User: The target is a DUF5615 domain-containing protein from Gammaproteobacteria: MRILLDENLPRKLKQAFPGHLVTTVGEMVWAGKKNGELLKLAEEVFEVLVTVDKSIQYQQNFTNRQLILVTLIVAHNQISYLLPLIPRVLKELQVAIPGQVINVGSP
The starting nanobody, numbered sequentially along its chain: QVQLVETGGGLVQAGGSLRLSCATSGFTGEIFGEGWYRQAPGKERELVASIDIVGGLLYADSVKGRFTISRDNAKNTISLEMNSLKPDDTAVYYCNIIEFDDDLTENWGQGTQVTVSS

Backbone model:
Amino acid sequence: MRILLDENLPRKLKQAFPGHLVTTVGEMVWAGKKNGELLKLAEEVFEVLVTVDKSIQYQQNFTNRQLILVTLIVAHNQISYLLPLIPRVLKELQVAIPGQVINVGSP
Amino acid sequence: QVQLVETGGGLVQAGGSLRLSCATSGFTGEIFGEGWYRQAPGKERELVASIDIVGGLLYADSVKGRFTISRDNAKNTISLEMNSLKPDDTAVYYCNIIEFDDDLTENWGQGTQVTVSS
Repeated sequence: MRILLDENLPRKLKQAFPGHLVTTVGEMVWAGKKNGELLKLAEEVFEVLVTVDKSIQYQQNFTNRQLILVTLIVAHNQISYLLPLIPRVLKELQVAIPGQVINVGSP
Repeated sequence: QVQLVETGGGLVQAGGSLRLSCATSGFTGEIFGEGWYRQAPGKERELVASIDIVGGLLYADSVKGRFTISRDNAKNTISLEMNSLKPDDTAVYYCNIIEFDDDLTENWGQGTQVTVSS
């Protein structure tokens, strides 16, 4: 799948999705865009957005978007806290459909 | 130290078959993913096939139905079975393992040449 990592996620997290085409918001030169603008751009190129921003799913409607939202819920935005969640993310993506909202992890 | 050794490459006629093997050793961490990539002259390295930490399989569209990736945990090998080979499959084939041991590390073999004659 084509996966976009939110600008706040560590770049090494790209390696946790073997075989997928993973790009960061920074690499697209989309850093600083408002969430609505970012989602419109992302759905044209990507299938999945991975983020730590828990607010996106409540501020934006995914029902008719071509984009899957994955929200990682972690105490710290560091690779060691994010990696334990990735096996579940990969499982969820096996059956996910466009417009689905997926939350992984707990406070 | 992590080691990855590819074998099974060679020259084969179009329509033929090859089986690549990657002997793996020296891993101390959790394996996050493994796969085969290839690089043809003048091109960037591309995915051929991969296995993720939950057993999910990915294949490049150009090899679907012709290539099969597998792992033998007892022999610590990653295999790529290649059938119905085409001249466009000519490349150096690399095996790859992504390991987590305090940090994520990509590990690559030295590669094995596959040449498909028309």

Advisor: Every structure and binding outcome here is predicted, and none is measured.

User: In the first round, does changing the binder's valine 54 to tyrosine, isoleucine 98 to threonine and threonine 105 to tyrosine tighten its hold?

Advisor: Seemingly not; its predicted grip loosens greatly. Originally, Val54 in CDR2 rests against the target's Pro87, Leu90 and Lys91, while in CDR3 Ile98 meets target Gln15 and Pro18, and Thr105 grazes Gln15. The variant has no reliable pose, so the starting design remains the template, the best design so far.

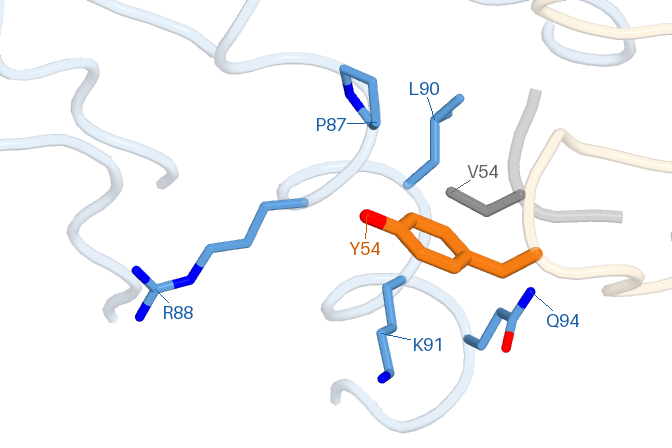
Valine 54 to tyrosine near target Pro87, Leu90 and Lys91, with the old side chain gray, the new orange and the target blue. In every panel, a dashed line is a polar contact in that particular model; the description keeps to bonds found in a majority of the models.

User: What would you anticipate from isoleucine 98 to threonine alone?

Advisor: A predicted decline, with no dependable pose. Threonine is smaller and more polar, so it may cover the nonpolar ring of target Pro18 less well.

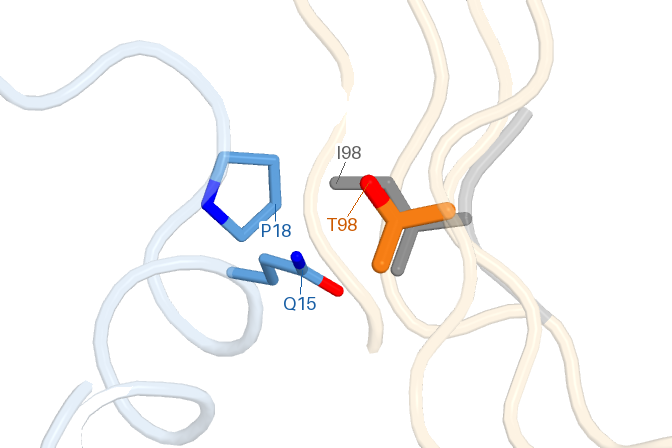
Isoleucine 98 to threonine beside target Gln15 and Pro18.

User: Do phenylalanine 32 to leucine and glutamate 106 to glutamine improve affinity?

Advisor: No, predicted affinity drops sharply. The template's Phe32, in CDR1, sits on the target's hydrophobic Ala16, Leu83 and Ile86, and its Glu106, in CDR3, touches target Gln15. The variant's placement is uncertain, leaving the loss unexplained.

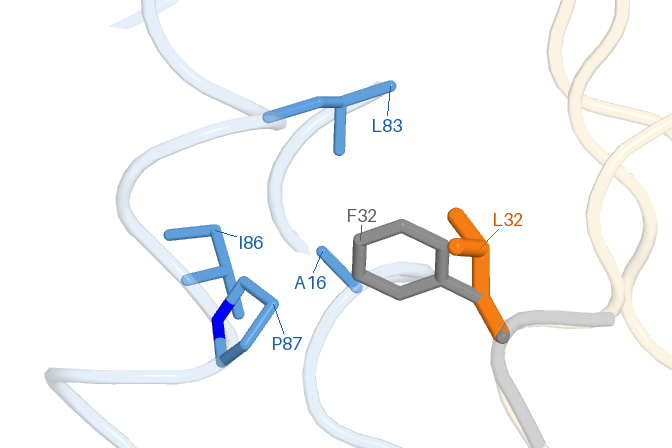
Phenylalanine 32 to leucine, overlaid on the earlier pose near target Ala16, Leu83 and Ile86.

User: With leucine 58 to histidine, aspartate 103 to glutamine and leucine 104 to tyrosine, does it bind more tightly than the template?

Advisor: No, far less tightly in the prediction. The template's Leu58 lies against target Gly19 and His20, Asp103 forms a salt bridge with target Lys12, and Leu104 contacts target Gln15, Ala16 and Leu83. Neutral glutamine cannot keep that bridge, though no single substitution can be blamed.

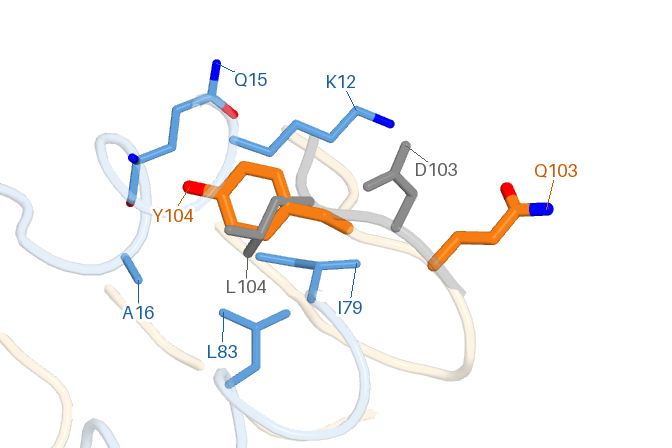
Leucine 104 to tyrosine and aspartate 103 to glutamine near target Lys12, Ala16 and Leu83.

User: Do valine 54 to glutamine, glycine 56 to serine and leucine 58 to isoleucine strengthen its grip?

Advisor: Seemingly not; the modelled grip is much weaker. All three lie in CDR2, where Gly56 only brushes target Gln94. Polar glutamine may suit the surface around target Leu90 less than valine does, but no trustworthy pose confirms this.

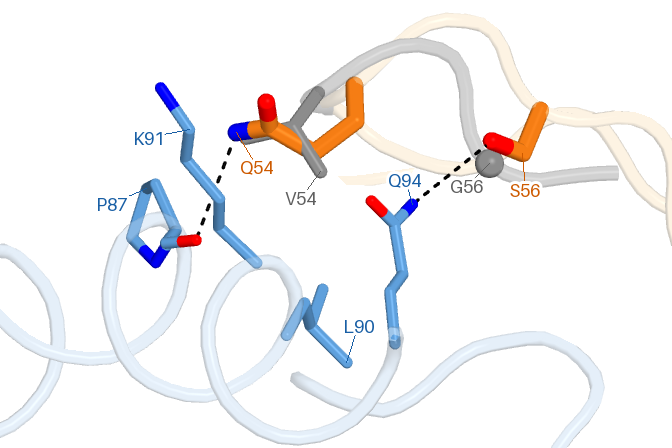
Valine 54 to glutamine and glycine 56 to serine near target Leu90, Lys91 and Gln94.

User: What would you expect from leucine 58 to histidine, phenylalanine 100 to methionine and leucine 104 to tyrosine?

Advisor: A large predicted decline. The template's Phe100 and Leu104 both lean on target Leu83, so altering both may disturb that hydrophobic cluster. This variant also shares two substitutions with round four, so the cause stays open.

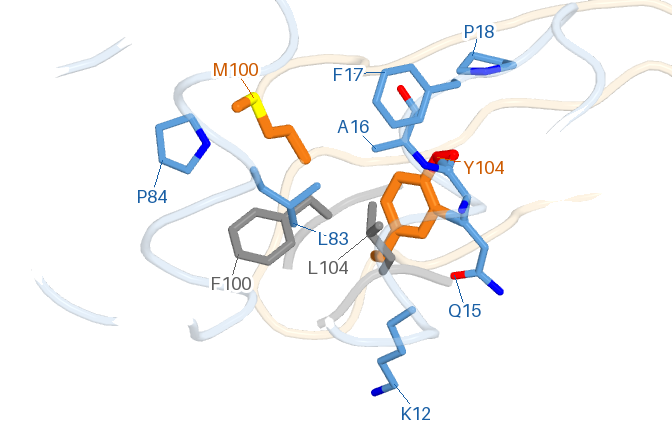
Leucine 104 to tyrosine and phenylalanine 100 to methionine near target Ala16 and Leu83.

User: Does isoleucine 98 to methionine raise affinity?

Advisor: No, computed affinity falls steeply, and no convincing pose emerges. Methionine is nonpolar but longer and more flexible. Taken with threonine, this suggests that the spot beside target Pro18 favors isoleucine's shape as well as its hydrophobicity.

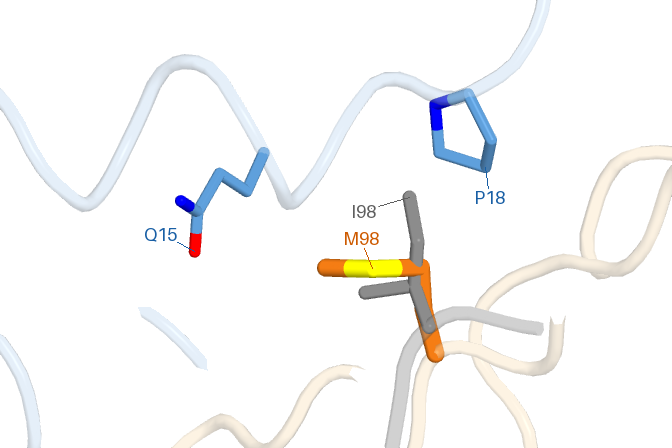
Isoleucine 98 to methionine beside target Gln15 and Pro18.

User: Do glycine 56 to glutamate and leucine 104 to isoleucine give tighter binding than the template?

Advisor: No, much weaker predicted binding. Glutamate adds charge near target Gln94, while isoleucine branches closer to the backbone than leucine and may fit target Ala16 and Leu83 poorly. Either could be responsible.

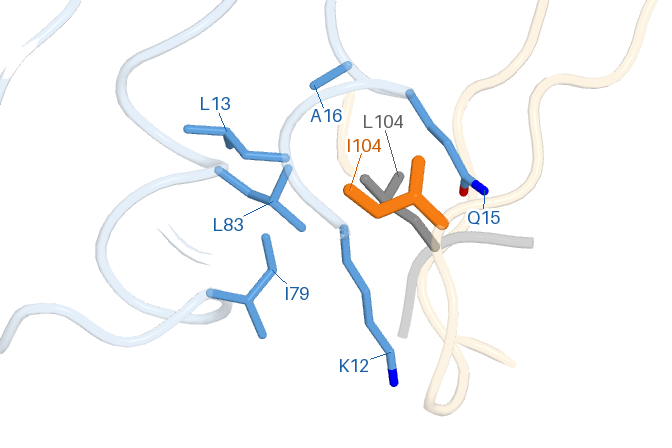
Leucine 104 to isoleucine near target Gln15, Ala16 and Leu83.

User: Does it hold on better with phenylalanine 32 to proline and leucine 104 to isoleucine?

Advisor: Seemingly not; the predicted hold slackens greatly. Both original side chains cover target Ala16 and Leu83, and proline could also distort CDR1. The new contacts are too uncertain to read.

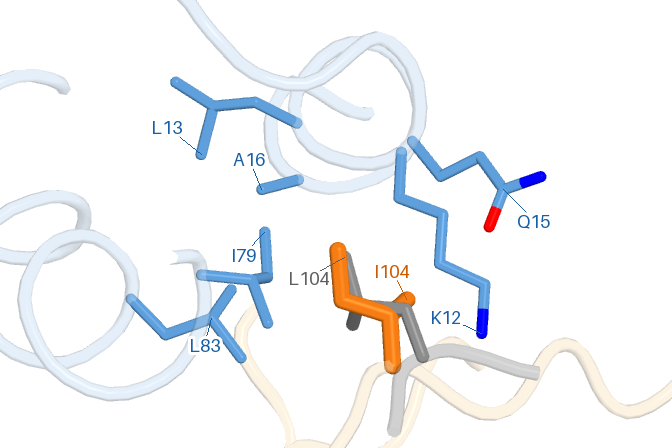
Leucine 104 to isoleucine near target Lys12, Ala16 and Leu83.

User: What outcome would leucine 58 to glutamine have?

Advisor: A computed decline, without a settled pose. Leucine offers a nonpolar surface to target Gly19 and His20, which a polar amide probably replaces poorly.

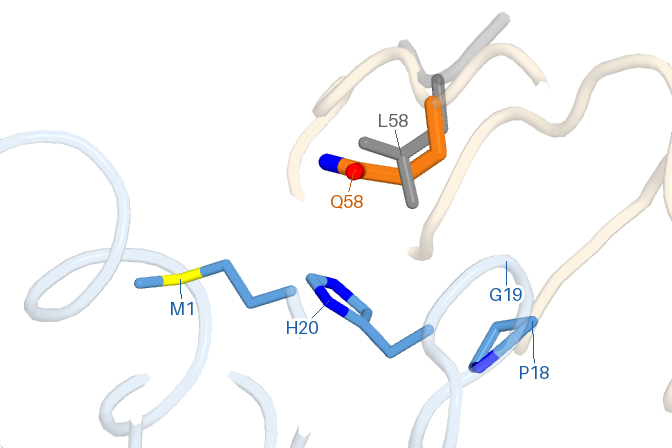
Leucine 58 to glutamine beside target Gly19 and His20.

User: Is affinity improved by phenylalanine 32 to tyrosine, leucine 104 to valine and glutamate 106 to leucine?

Advisor: No, predicted affinity drops a long way. Tyrosine brings a hydroxyl toward the hydrophobic patch at target Leu83, valine shortens the reach to it, and leucine cannot hydrogen-bond through its side chain to target Gln15. Any might contribute.

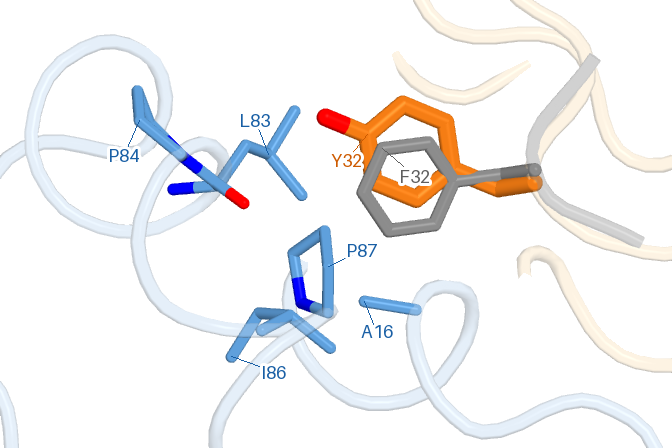
Phenylalanine 32 to tyrosine, overlaid on the earlier pose near target Ala16, Leu83 and Ile86.

User: With phenylalanine 32 to leucine, aspartate 52 to asparagine and glycine 56 to serine, does it bind more tightly than the template?

Advisor: Yes, far more tightly in the prediction, and all three enter the template. Leu32 keeps target Ala16 and Ile86, trading Leu83 for Pro18 and Pro87. Where Asp52 met only target Leu90, Asn52 also rests on Pro18 and hydrogen-bonds to its backbone. Ser56 makes only glancing contacts.

The surroundings shift too. Binder Ser50 gains a hydrogen bond to the backbone of target Gly19, and Val54's backbone gains one to target Gln94. Binder Leu47 leaves Gly19, and Val54 leaves Pro87. Leu32 and Ser56 each appeared in weaker variants, which points toward Asn52 without isolating it.

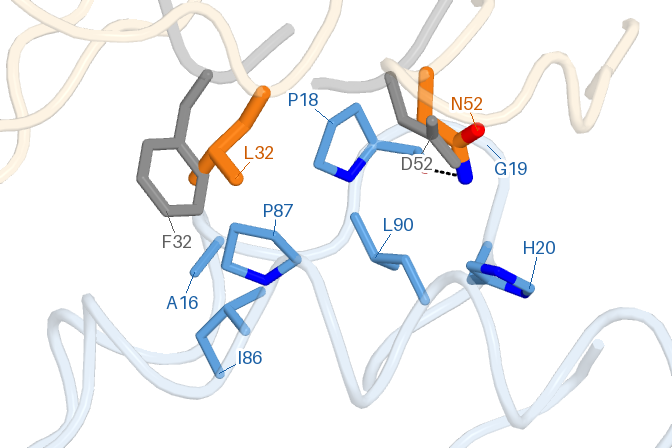
Phenylalanine 32 to leucine and aspartate 52 to asparagine near target Pro18, Ile86 and Leu90.

User: Does glutamate 106 to glutamine tighten the new template's grip?

Advisor: Seemingly yes; the modelled grip improves, and the substitution stays. Glu106 simply touched target Gln15, whereas Gln106 adds a hydrogen bond, plausibly because an amide can donate as well as accept. The same substitution was part of round three's loss, so context appears to matter.

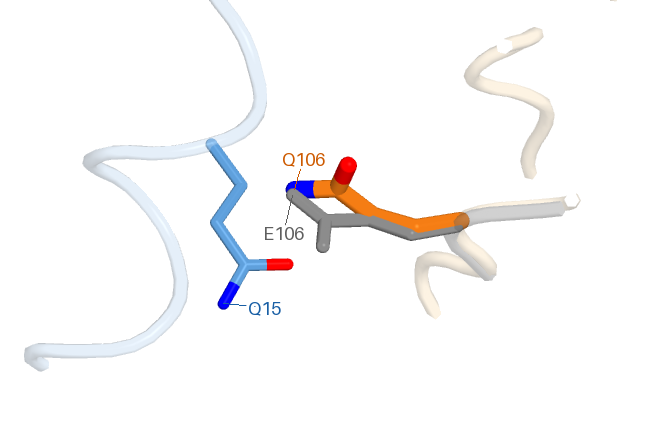
Glutamate 106 to glutamine beside target Gln15.

User: What would you anticipate from returning asparagine 52 to aspartate?

Advisor: A large predicted decline, with no reliable pose. Asparagine can donate a hydrogen bond to the backbone carbonyl of target Pro18, whereas charged aspartate cannot and would probably be repelled. This isolates Asn52 as important to the template.

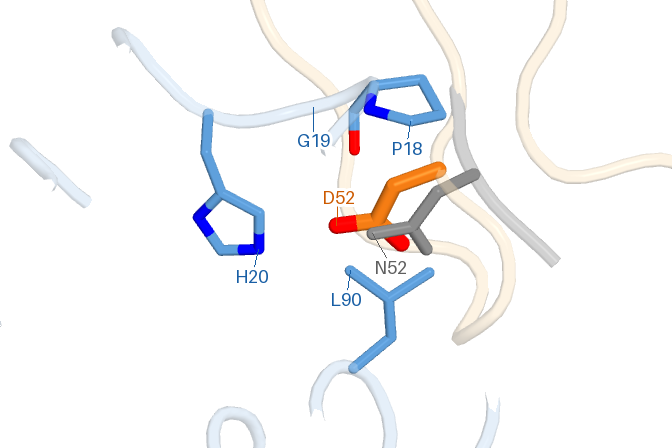
Asparagine 52 to aspartate, overlaid on the earlier pose near target Pro18 and Leu90.

User: Do glutamate 30 to isoleucine and isoleucine 53 to leucine improve affinity?

Advisor: Yes, predicted affinity improves, and both join the template. Binder position 30 still just grazes target Pro87, and position 53 still lies on Pro87 and Leu90. Shedding a charge near this nonpolar surface could help, but the unchanged contacts do not explain the gain.

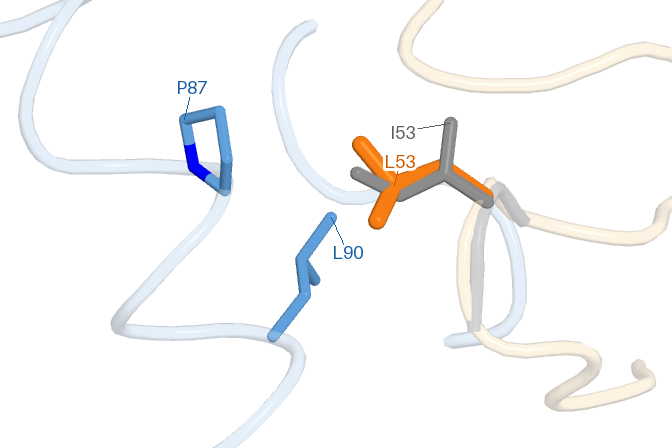
Isoleucine 53 to leucine beside target Pro87 and Leu90.

User: Do serine 56 to threonine, isoleucine 98 to tyrosine and leucine 104 to asparagine bind more tightly than the template?

Advisor: No, far less tightly by prediction. The template's Ser56 is peripheral, but Ile98 covers target Pro18, and Leu104 spans target Lys12, Gln15, Ala16 and Leu83, with a backbone hydrogen bond to Lys12. Added bulk at 98 or polarity at 104 may spoil that fit.

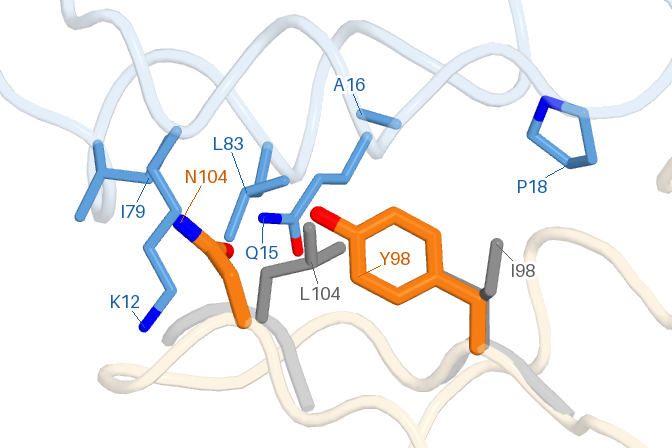
Leucine 104 to asparagine and isoleucine 98 to tyrosine, overlaid on the earlier pose near target Ala16, Pro18 and Leu83.

User: Is the hold firmer with glycine 33 to serine, serine 50 to asparagine and valine 54 to phenylalanine?

Advisor: Seemingly not; the computed hold is much looser. The template's Gly33 skims target Pro18, Ser50 bonds to target Gly19, and Val54 nestles against target Leu90, Lys91 and Gln94. Every replacement is larger, so crowding is possible, though no dependable pose shows it.

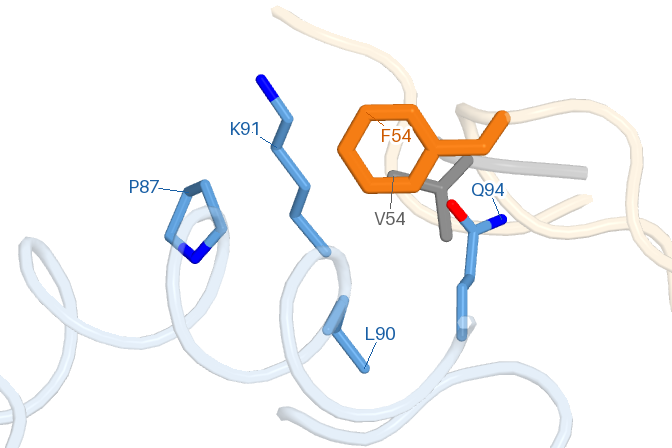
Valine 54 to phenylalanine near target Leu90, Lys91 and Gln94.

User: What would you expect from leucine 32 to isoleucine and asparagine 52 to aspartate?

Advisor: A steep predicted decline. Both template residues touch target Pro18. Asp52 alone already caused a large loss, so this says little about Ile32.

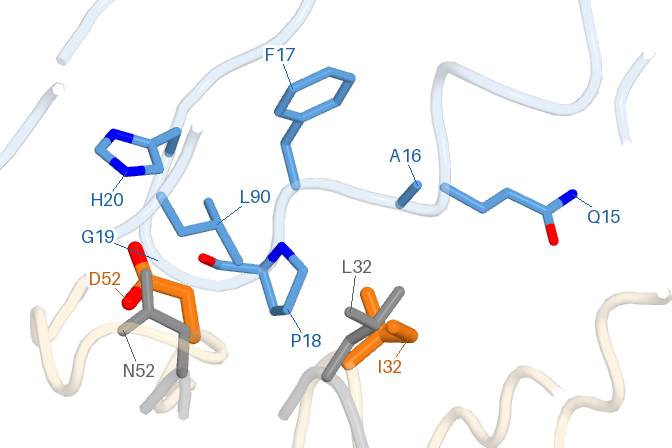
Leucine 32 to isoleucine and asparagine 52 to aspartate, overlaid on the earlier pose near target Ala16, Pro18 and Leu90.

User: Which design is best overall?

Advisor: The template from round fifteen, carrying Ile30, Leu32, Asn52, Leu53, Ser56 and Gln106. It has a confidently modelled interface and is predicted to bind far better than the start.

Its sequence: QVQLVETGGGLVQAGGSLRLSCATSGFTGIILGEGWYRQAPGKERELVASINLVGSLLYADSVKGRFTISRDNAKNTISLEMNSLKPDDTAVYYCNIIEFDDDLTQNWGQGTQVTVSS

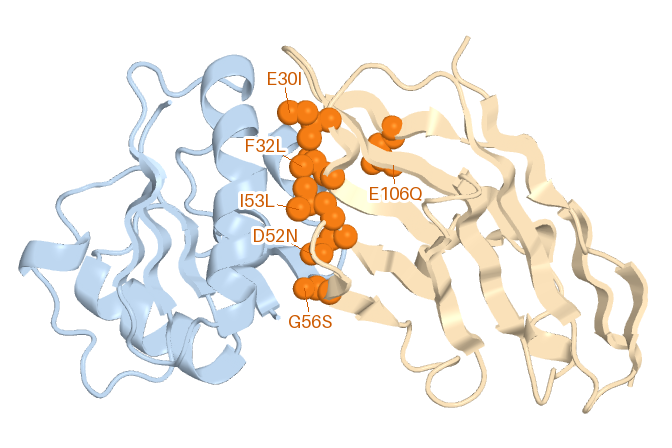
The final complex, with the target pale blue, the binder pale orange and side chains that differ from the start as orange spheres.

User: What does this target want from a binder?

Advisor: The predictions favor nonpolar packing with well-placed hydrogen bonds. Single substitutions give the clearest support to binder Asn52 at the backbone of target Pro18, Gln106 at target Gln15, Ile98 over Pro18, and Leu58 against target Gly19 and His20.

Less directly, they favor binder Leu32, Phe100 and Leu104 on the hydrophobic surface around target Ala16 and Leu83 to Pro87, and Leu53 and Val54 by target Leu90. Binder Ser50 supplies a hydrogen bond to Gly19, and Asp103 a negative charge for target Lys12.

They disfavor aspartate at binder position 52, threonine or methionine at 98, and glutamine at 58. Replacing Val54 or Leu104 also looks risky, although those losses always came alongside other substitutions.